The starting design is a 113-residue nanobody with no well-defined placement on its target, a bacterial crossover junction endodeoxyribonuclease of the RusA family. All structures here are computer models, and the effects on binding are predicted from them rather than measured.

Target: MSKQIKLIIPMRVFPKPRPRQGKYGNFYTPRDEREDNLEGYFWQFCTENKLKLIDYCINLQCKFYVKGKAGMDLDNAAKSIWDCGKGILWKNDNQIKKSSEEFIEYSEKDKIEIIIKEIADAKNKIR

Starting design: DVQLVESGGGLVQPGGSLRLSCAASESISSMRFMAWYRQGPGEQRELVAVIFNDGTTFYADSVKGRFTISRDNAKNMVYLLMSNLRPEDTAVYYCNRGKNGPWGQGTQVTVSS

Predicted complex (target, then binder):
Amino acid sequence: MSKQIKLIIPMRVFPKPRPRQGKYGNFYTPRDEREDNLEGYFWQFCTENKLKLIDYCINLQCKFYVKGKAGMDLDNAAKSIWDCGKGILWKNDNQIKKSSEEFIEYSEKDKIEIIIKEIADAKNKIR
Amino acid sequence: DVQLVESGGGLVQPGGSLRLSCAASESISSMRFMAWYRQGPGEQRELVAVIFNDGTTFYADSVKGRFTISRDNAKNMVYLLMSNLRPEDTAVYYCNRGKNGPWGQGTQVTVSS
Repeated sequence: MSKQIKLIIPMRVFPKPRPRQGKYGNFYTPRDEREDNLEGYFWQFCTENKLKLIDYCINLQCKFYVKGKAGMDLDNAAKSIWDCGKGILWKNDNQIKKSSEEFIEYSEKDKIEIIIKEIADAKNKIR
Repeated sequence: DVQLVESGGGLVQPGGSLRLSCAASESISSMRFMAWYRQGPGEQRELVAVIFNDGTTFYADSVKGRFTISRDNAKNMVYLLMSNLRPEDTAVYYCNRGKNGPWGQGTQVTVSS
């Protein structure tokens, strides 16, 4: 039985780091301290709240509070949340059936607000 | 670019203890957290324990109370002390600073009579 899950993370959202081509033509994504920090906050939240990996369909709602202007595309910021949340908060991104994201610019502090709500499987159901 | 090398695995009887070591090629004092993961036969890799740069630790429920993660910044080492081992703890153990590779070879822990 799951309730609405709310996370408040005291950090500035960031755009998904881009893959880079290595010297030998292979592609890799360099480690990014911001991804490590965000994953750490997610893990800390799950451990402190004894949350199991979510395996049901979800509505993922994000608000990105930033000082000044965001300076990045909204979809790239959201991608960081999706990639860092996979394997820590939810099992696979295909569980995300609804999503919403927005910047809240000129905020007093940088923070990331995430609300995860359970969704009944709408594929085969009358609401 | 950081190289992480796991060691200290082996064969141990149920109820026994092992200490795993993770040697880093660069300073770990600037890393927000270090973690141990494990992968059993036919299973997905799972998180076991986390230690943050402020000393805060978190453990998977399956190992809580039996395993202790620690770090020695001066030696660039992360440790996992495993006590009261069970056959279900059998796995290859990996250390990393995030869930996205690259992964090392790991160190095999086998708990068997």

Residues are numbered sequentially along each chain, not by an antibody scheme. Each variant is built on the best design so far and compared with it.

The paired F52W and G98A change is predicted to hurt binding. It enlarges an aromatic side chain in the binder's CDR2 loop and adds a methyl group to a flexible glycine in CDR3. The binder still has no settled position, so contacts cannot explain the loss, and the starting design stays.

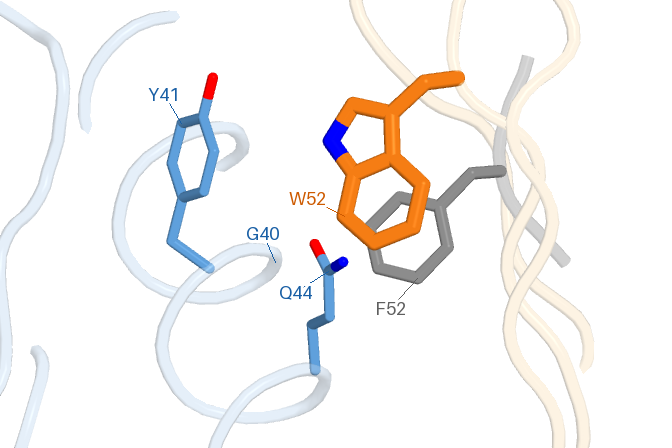
F52W is shown near target G40, Y41 and Q44, with the old side chain gray, the new one orange and the target's residues blue. Only one of the repeated predictions is pictured each time, with dashes for its possible hydrogen bonds; the text follows the consensus of the predictions, so the two can differ.

Predicted binding under F33R and Y59L is impaired. A CDR1 ring gives way to a long, positively charged side chain, and a CDR2 tyrosine to an aliphatic one. The placement remains uncertain, leaving open which lost ring, if either, matters.

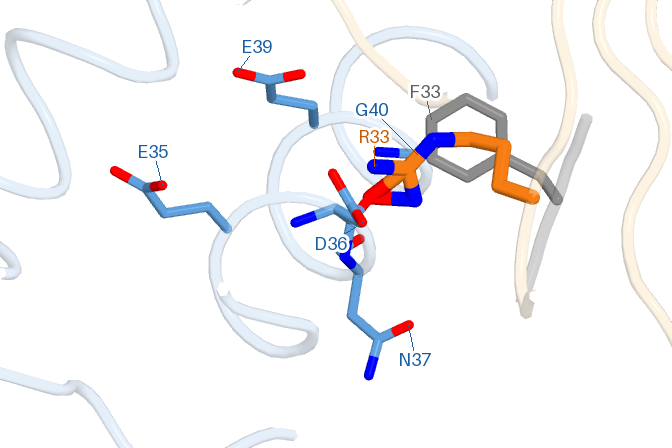
F33R is shown with target E35, D36, N37, E39 and G40.

The binder bearing N100E is expected to engage the target less tightly than the starting design does. The substitution replaces a neutral CDR3 amide with a negative charge. That could be unfavorable near acidic target residues, but the model is too uncertain to establish a repulsion.

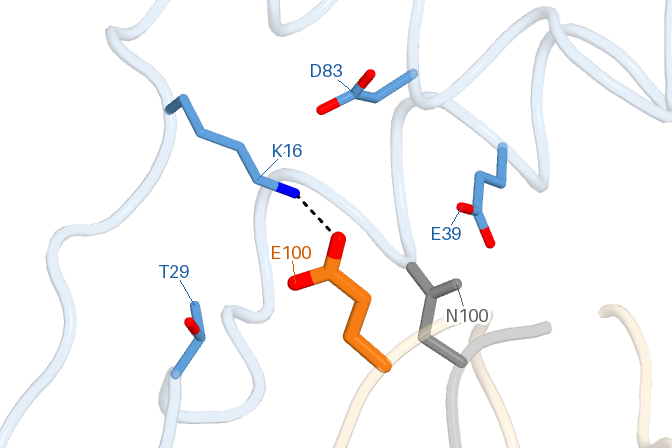
N100E is shown with target K16, T29, E39 and D83.

In the models, the F52V variant binds about as strongly as the starting design. The smaller, branched valine does take up a definable position, against Q44 on a target helix. An aliphatic side chain thus appears to be tolerated here, but it brings no clear gain and is not carried forward.

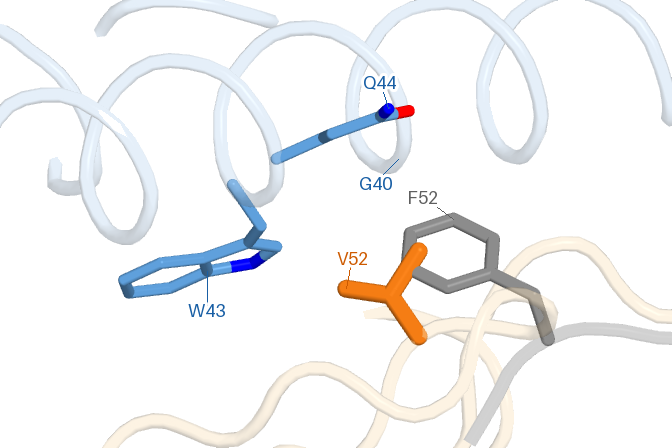
F52V is shown with target G40, W43 and Q44.

Together, F52S and F58Y make predicted binding weaker. Both alter CDR2, one shrinking a ring to a small polar group and the other adding a hydroxyl to a ring. Losing nonpolar surface at binder position 52 may be costly, but no dependable contacts emerge to separate the two effects.

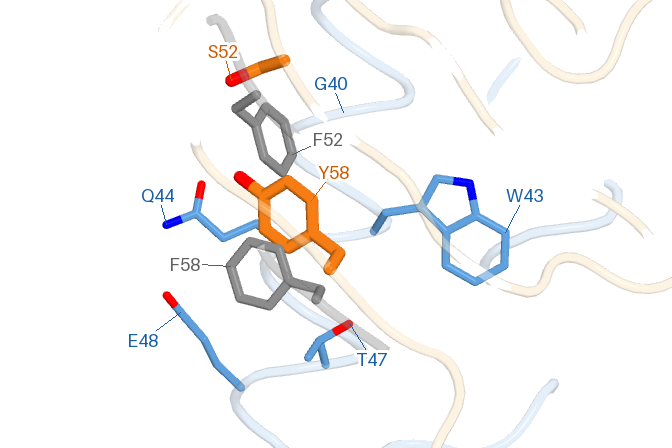
F58Y and F52S are shown with target G40, W43, Q44, T47 and E48.

The F33K and N100W substitutions reduce computed affinity for the target. They put a positive charge in CDR1 and a bulky ring in CDR3, and the binder again fails to settle. Both variants with a basic residue at binder position 33 have now fared worse, although each carries a second substitution.

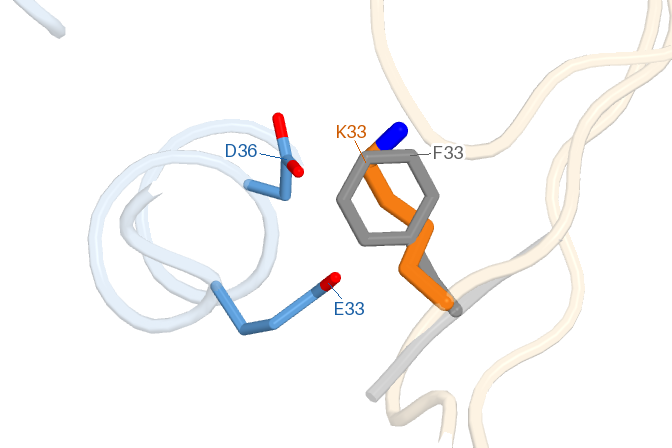
F33K is shown with target E33 and D36, with the old binder superimposed on the new pose.

The Y59F and R97G change is predicted to hurt binding. It removes a hydroxyl from CDR2 and an entire charged side chain from the base of CDR3. Glycine might loosen that loop, though no reliable interface is available to support the idea.

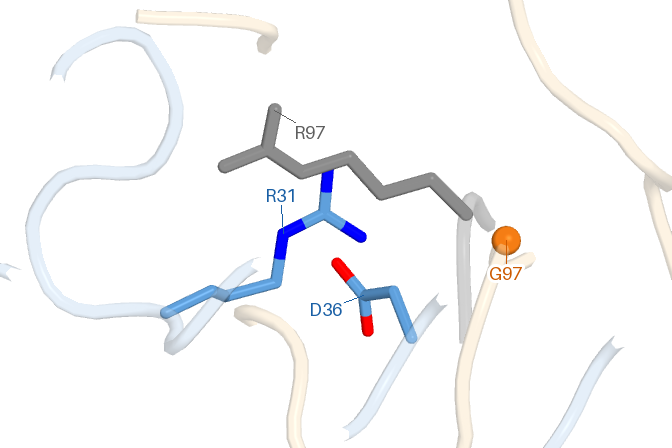
R97G is shown with target R31 and D36.

Modelled binding under R97K is also impaired. Lysine keeps the positive charge but lacks arginine's flat guanidinium group, which suggests that charge alone is not enough at this binder position. The contacts remain unresolved.

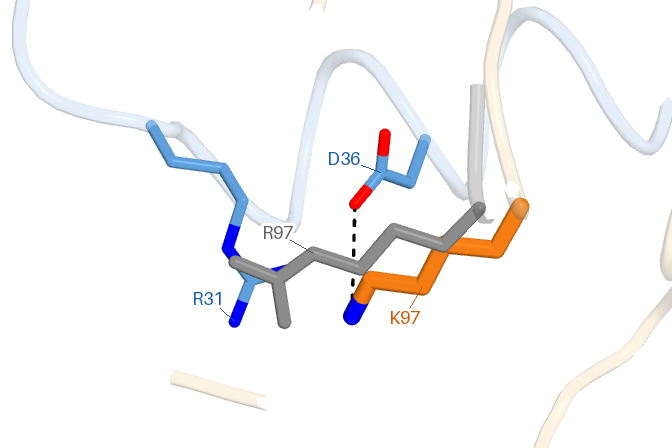
R97K is shown with target R31 and D36.

The binder bearing R97N is expected to engage the target less tightly than the starting design does. Asparagine can still form hydrogen bonds, but it is short and neutral. Taken with the lysine result, this points to a role for arginine's reach or shape, although the uncertain placement cannot show it.

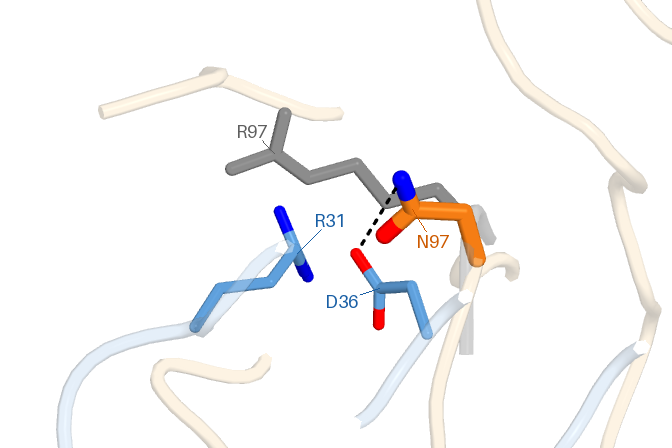
R97N is shown with target R31 and D36.

It seems from the models that the variant with R32K and G101K binds less strongly than the starting design. One lysine replaces a CDR1 arginine, reducing its hydrogen-bonding capacity, and the other adds bulk and charge to CDR3. No trustworthy contacts account for the result.

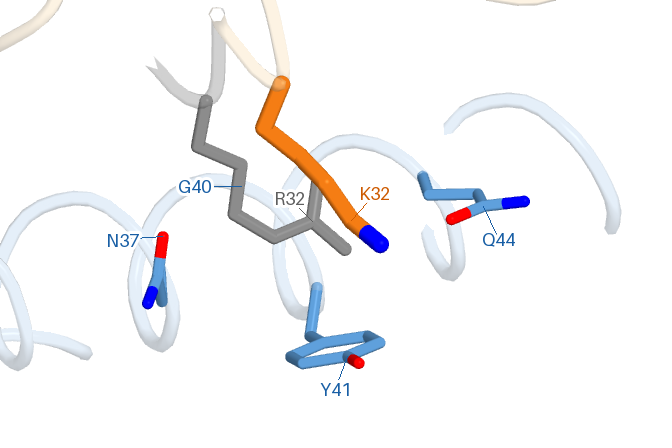
R32K is shown with target N37, G40, Y41 and Q44.

F58L with K99R makes little difference to predicted binding. The pair preserves hydrophobic character in CDR2 and positive charge in CDR3, and the binder's position stays undefined. The starting design remains the best design so far.

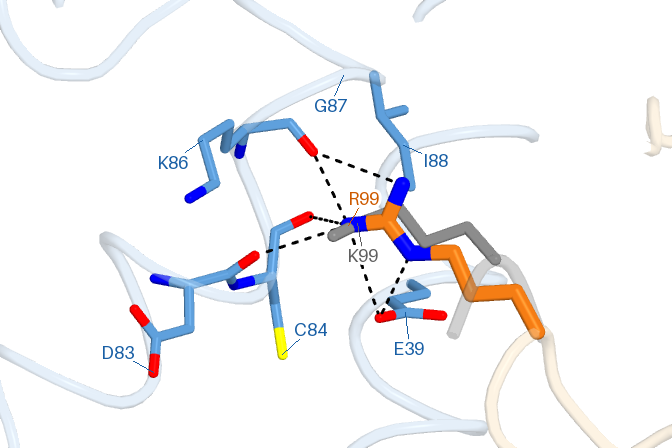
K99R is shown with target E39, D83, C84, K86, G87 and I88.

The F52L and N100R substitutions enhance computed affinity for the target. The binder now has a defined position, with L52 resting against target Q44, as valine did. In CDR3, R100 lies along target E35 and forms salt bridges with E35 and E39. A long, basic side chain suits these helical glutamates, consistent with the poorer results of the variants carrying glutamate or tryptophan here. Neither substitution is tested alone, so the gain belongs to the pair, and both are carried forward.

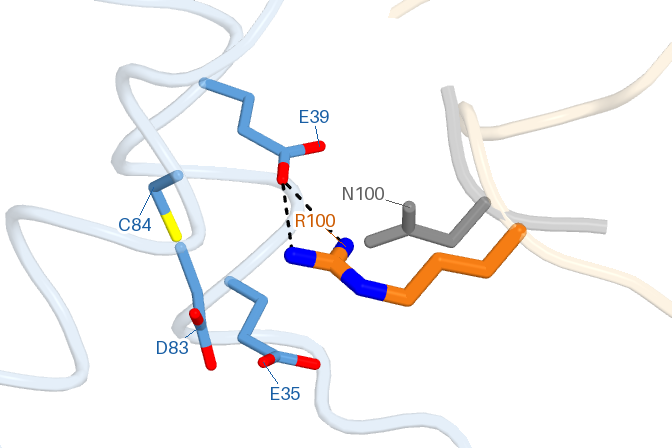
N100R is shown with target E35, E39, D83 and C84.

On this background, the F58Y change is predicted to help binding greatly. The binder's F58 already lies against target W43. Tyrosine keeps that contact, also touches target C46, and forms a hydrogen bond to the backbone of target L51 in a nearby loop. The added hydroxyl plausibly supplies a polar anchor without sacrificing aromatic packing. The same substitution was part of a poorer variant alongside F52S, so its value may depend on the surrounding residues seating the binder first. Y58 is retained.

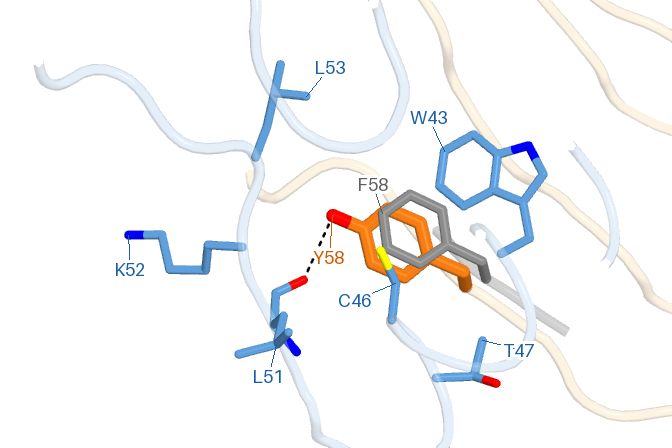
F58Y is shown with target W43, C46, T47, L51, K52 and L53.

Predicted binding under F33Y and M34V is greatly improved. The binder's F33 sits against target E39, G40 and W43, whereas Y33 sits against D36, E39 and W43 and hydrogen bonds to E39. Tyrosine fits a site that combines an aromatic neighbor with acidic ones. The binder's R32 also gains contact with target N37. Neither methionine nor valine at binder position 34 touches the target consistently, but an indirect effect on CDR1 shape cannot be excluded. The pair is kept together in the best design so far.

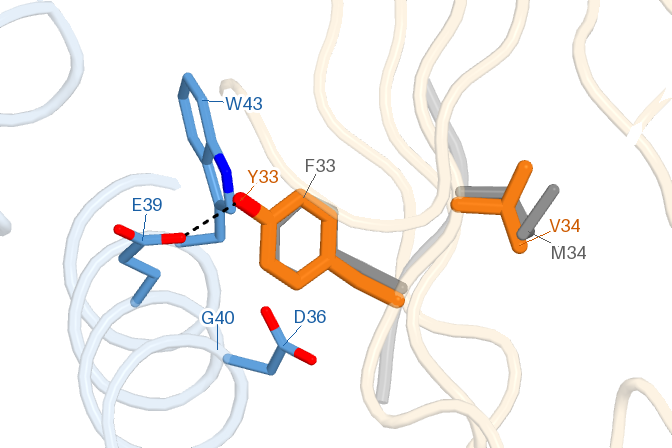
F33Y and M34V are shown with target D36, E39, G40 and W43.

The binder bearing Y33D is expected to engage the target far less tightly than the best design so far does. The tyrosine's packing against target D36, E39 and W43 and its hydrogen bond to E39 give way to a model with no reliable placement. Aspartate probably fails in two ways, being too short to replace the ring and bringing negative charge to an acidic patch. Y33 stays.

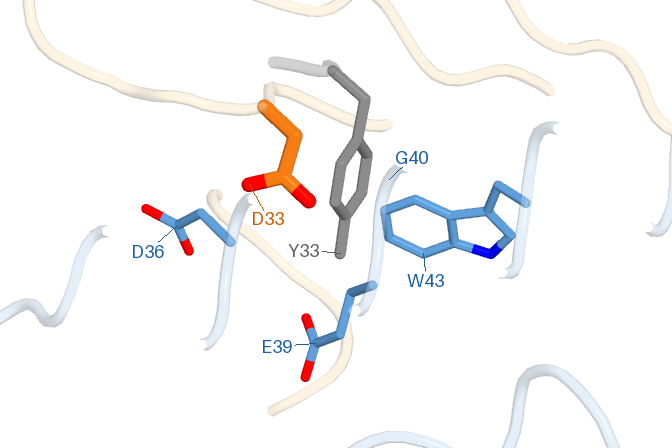
Y33D is shown with target D36, E39, G40 and W43.

In the models, the variant with R97Y and G98L binds far less strongly than the best design so far. Locally the exchange looks attractive: the binder's R97 lies against the like-charged target R31, while Y97 keeps the packing, removes that charge conflict and adds a hydrogen bond. L98 also contacts target R31, where glycine only grazed target D36 and E39. Elsewhere, however, binder T57 loses its backbone hydrogen bond to target T47, binder K99 loses its bond to the backbone of target C84, and binder R100 no longer packs against target E35. The bulkier pair may reshape CDR3 and shift the binder, and neither substitution is kept.

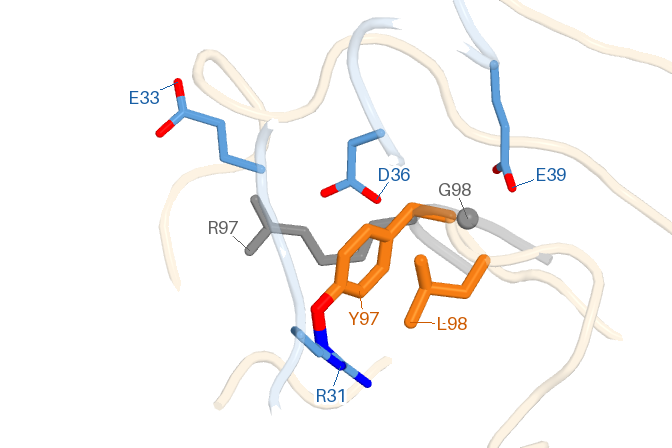
R97Y and G98L are shown with target R31, E33, D36 and E39.

The best design overall carries F33Y, M34V, F52L, F58Y and N100R. It has a confidently modelled interface and is predicted to bind far better than the starting design.

Final design: DVQLVESGGGLVQPGGSLRLSCAASESISSMRYVAWYRQGPGEQRELVAVILNDGTTYYADSVKGRFTISRDNAKNMVYLLMSNLRPEDTAVYYCNRGKRGPWGQGTQVTVSS

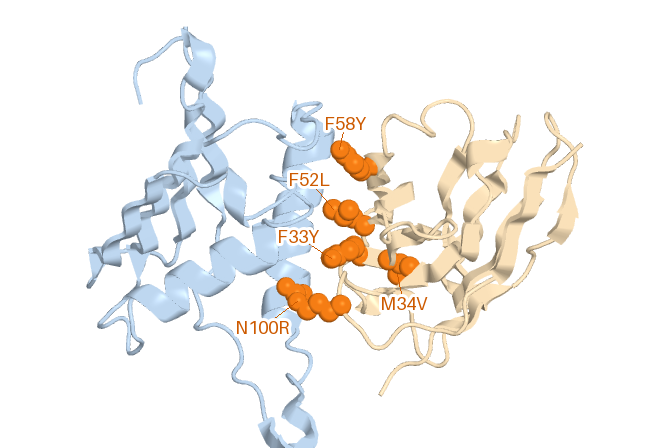
The final complex is shown with the target in pale blue, the binder in pale orange and the side chains that differ from the start as orange spheres.

The predictions favor a binder that covers the target's helical face around W43 with nonpolar and aromatic side chains. Binder Y33, V50, Y58 and framework L47 all meet W43, while an aliphatic residue at position 52 rests on target Q44, and binder T56 and T57 engage target T47. Tyrosine is favored at positions 33 and 58. Y33 hydrogen bonds to target E39, while Y58 packs against W43 and C46, although its earlier bond to target L51 is not evident in the final model.

Around this core, the models favor long, charged side chains with polar partners. Binder R100 pairs with target E35 and E39, K99 hydrogen bonds to the backbone of target D83, C84 and K86, R32 hydrogen bonds to target N37 and Q44, and framework D61 pairs with target K52. The predictions disfavor acidic residues at binder positions 33 and 100 and, less certainly because they were tested only in pairs, basic residues at 33, tryptophan or serine at 52, and replacements for G98. They also favor keeping R97 despite its like-charged neighbor on the target, since every variant that replaces it is predicted to bind more weakly.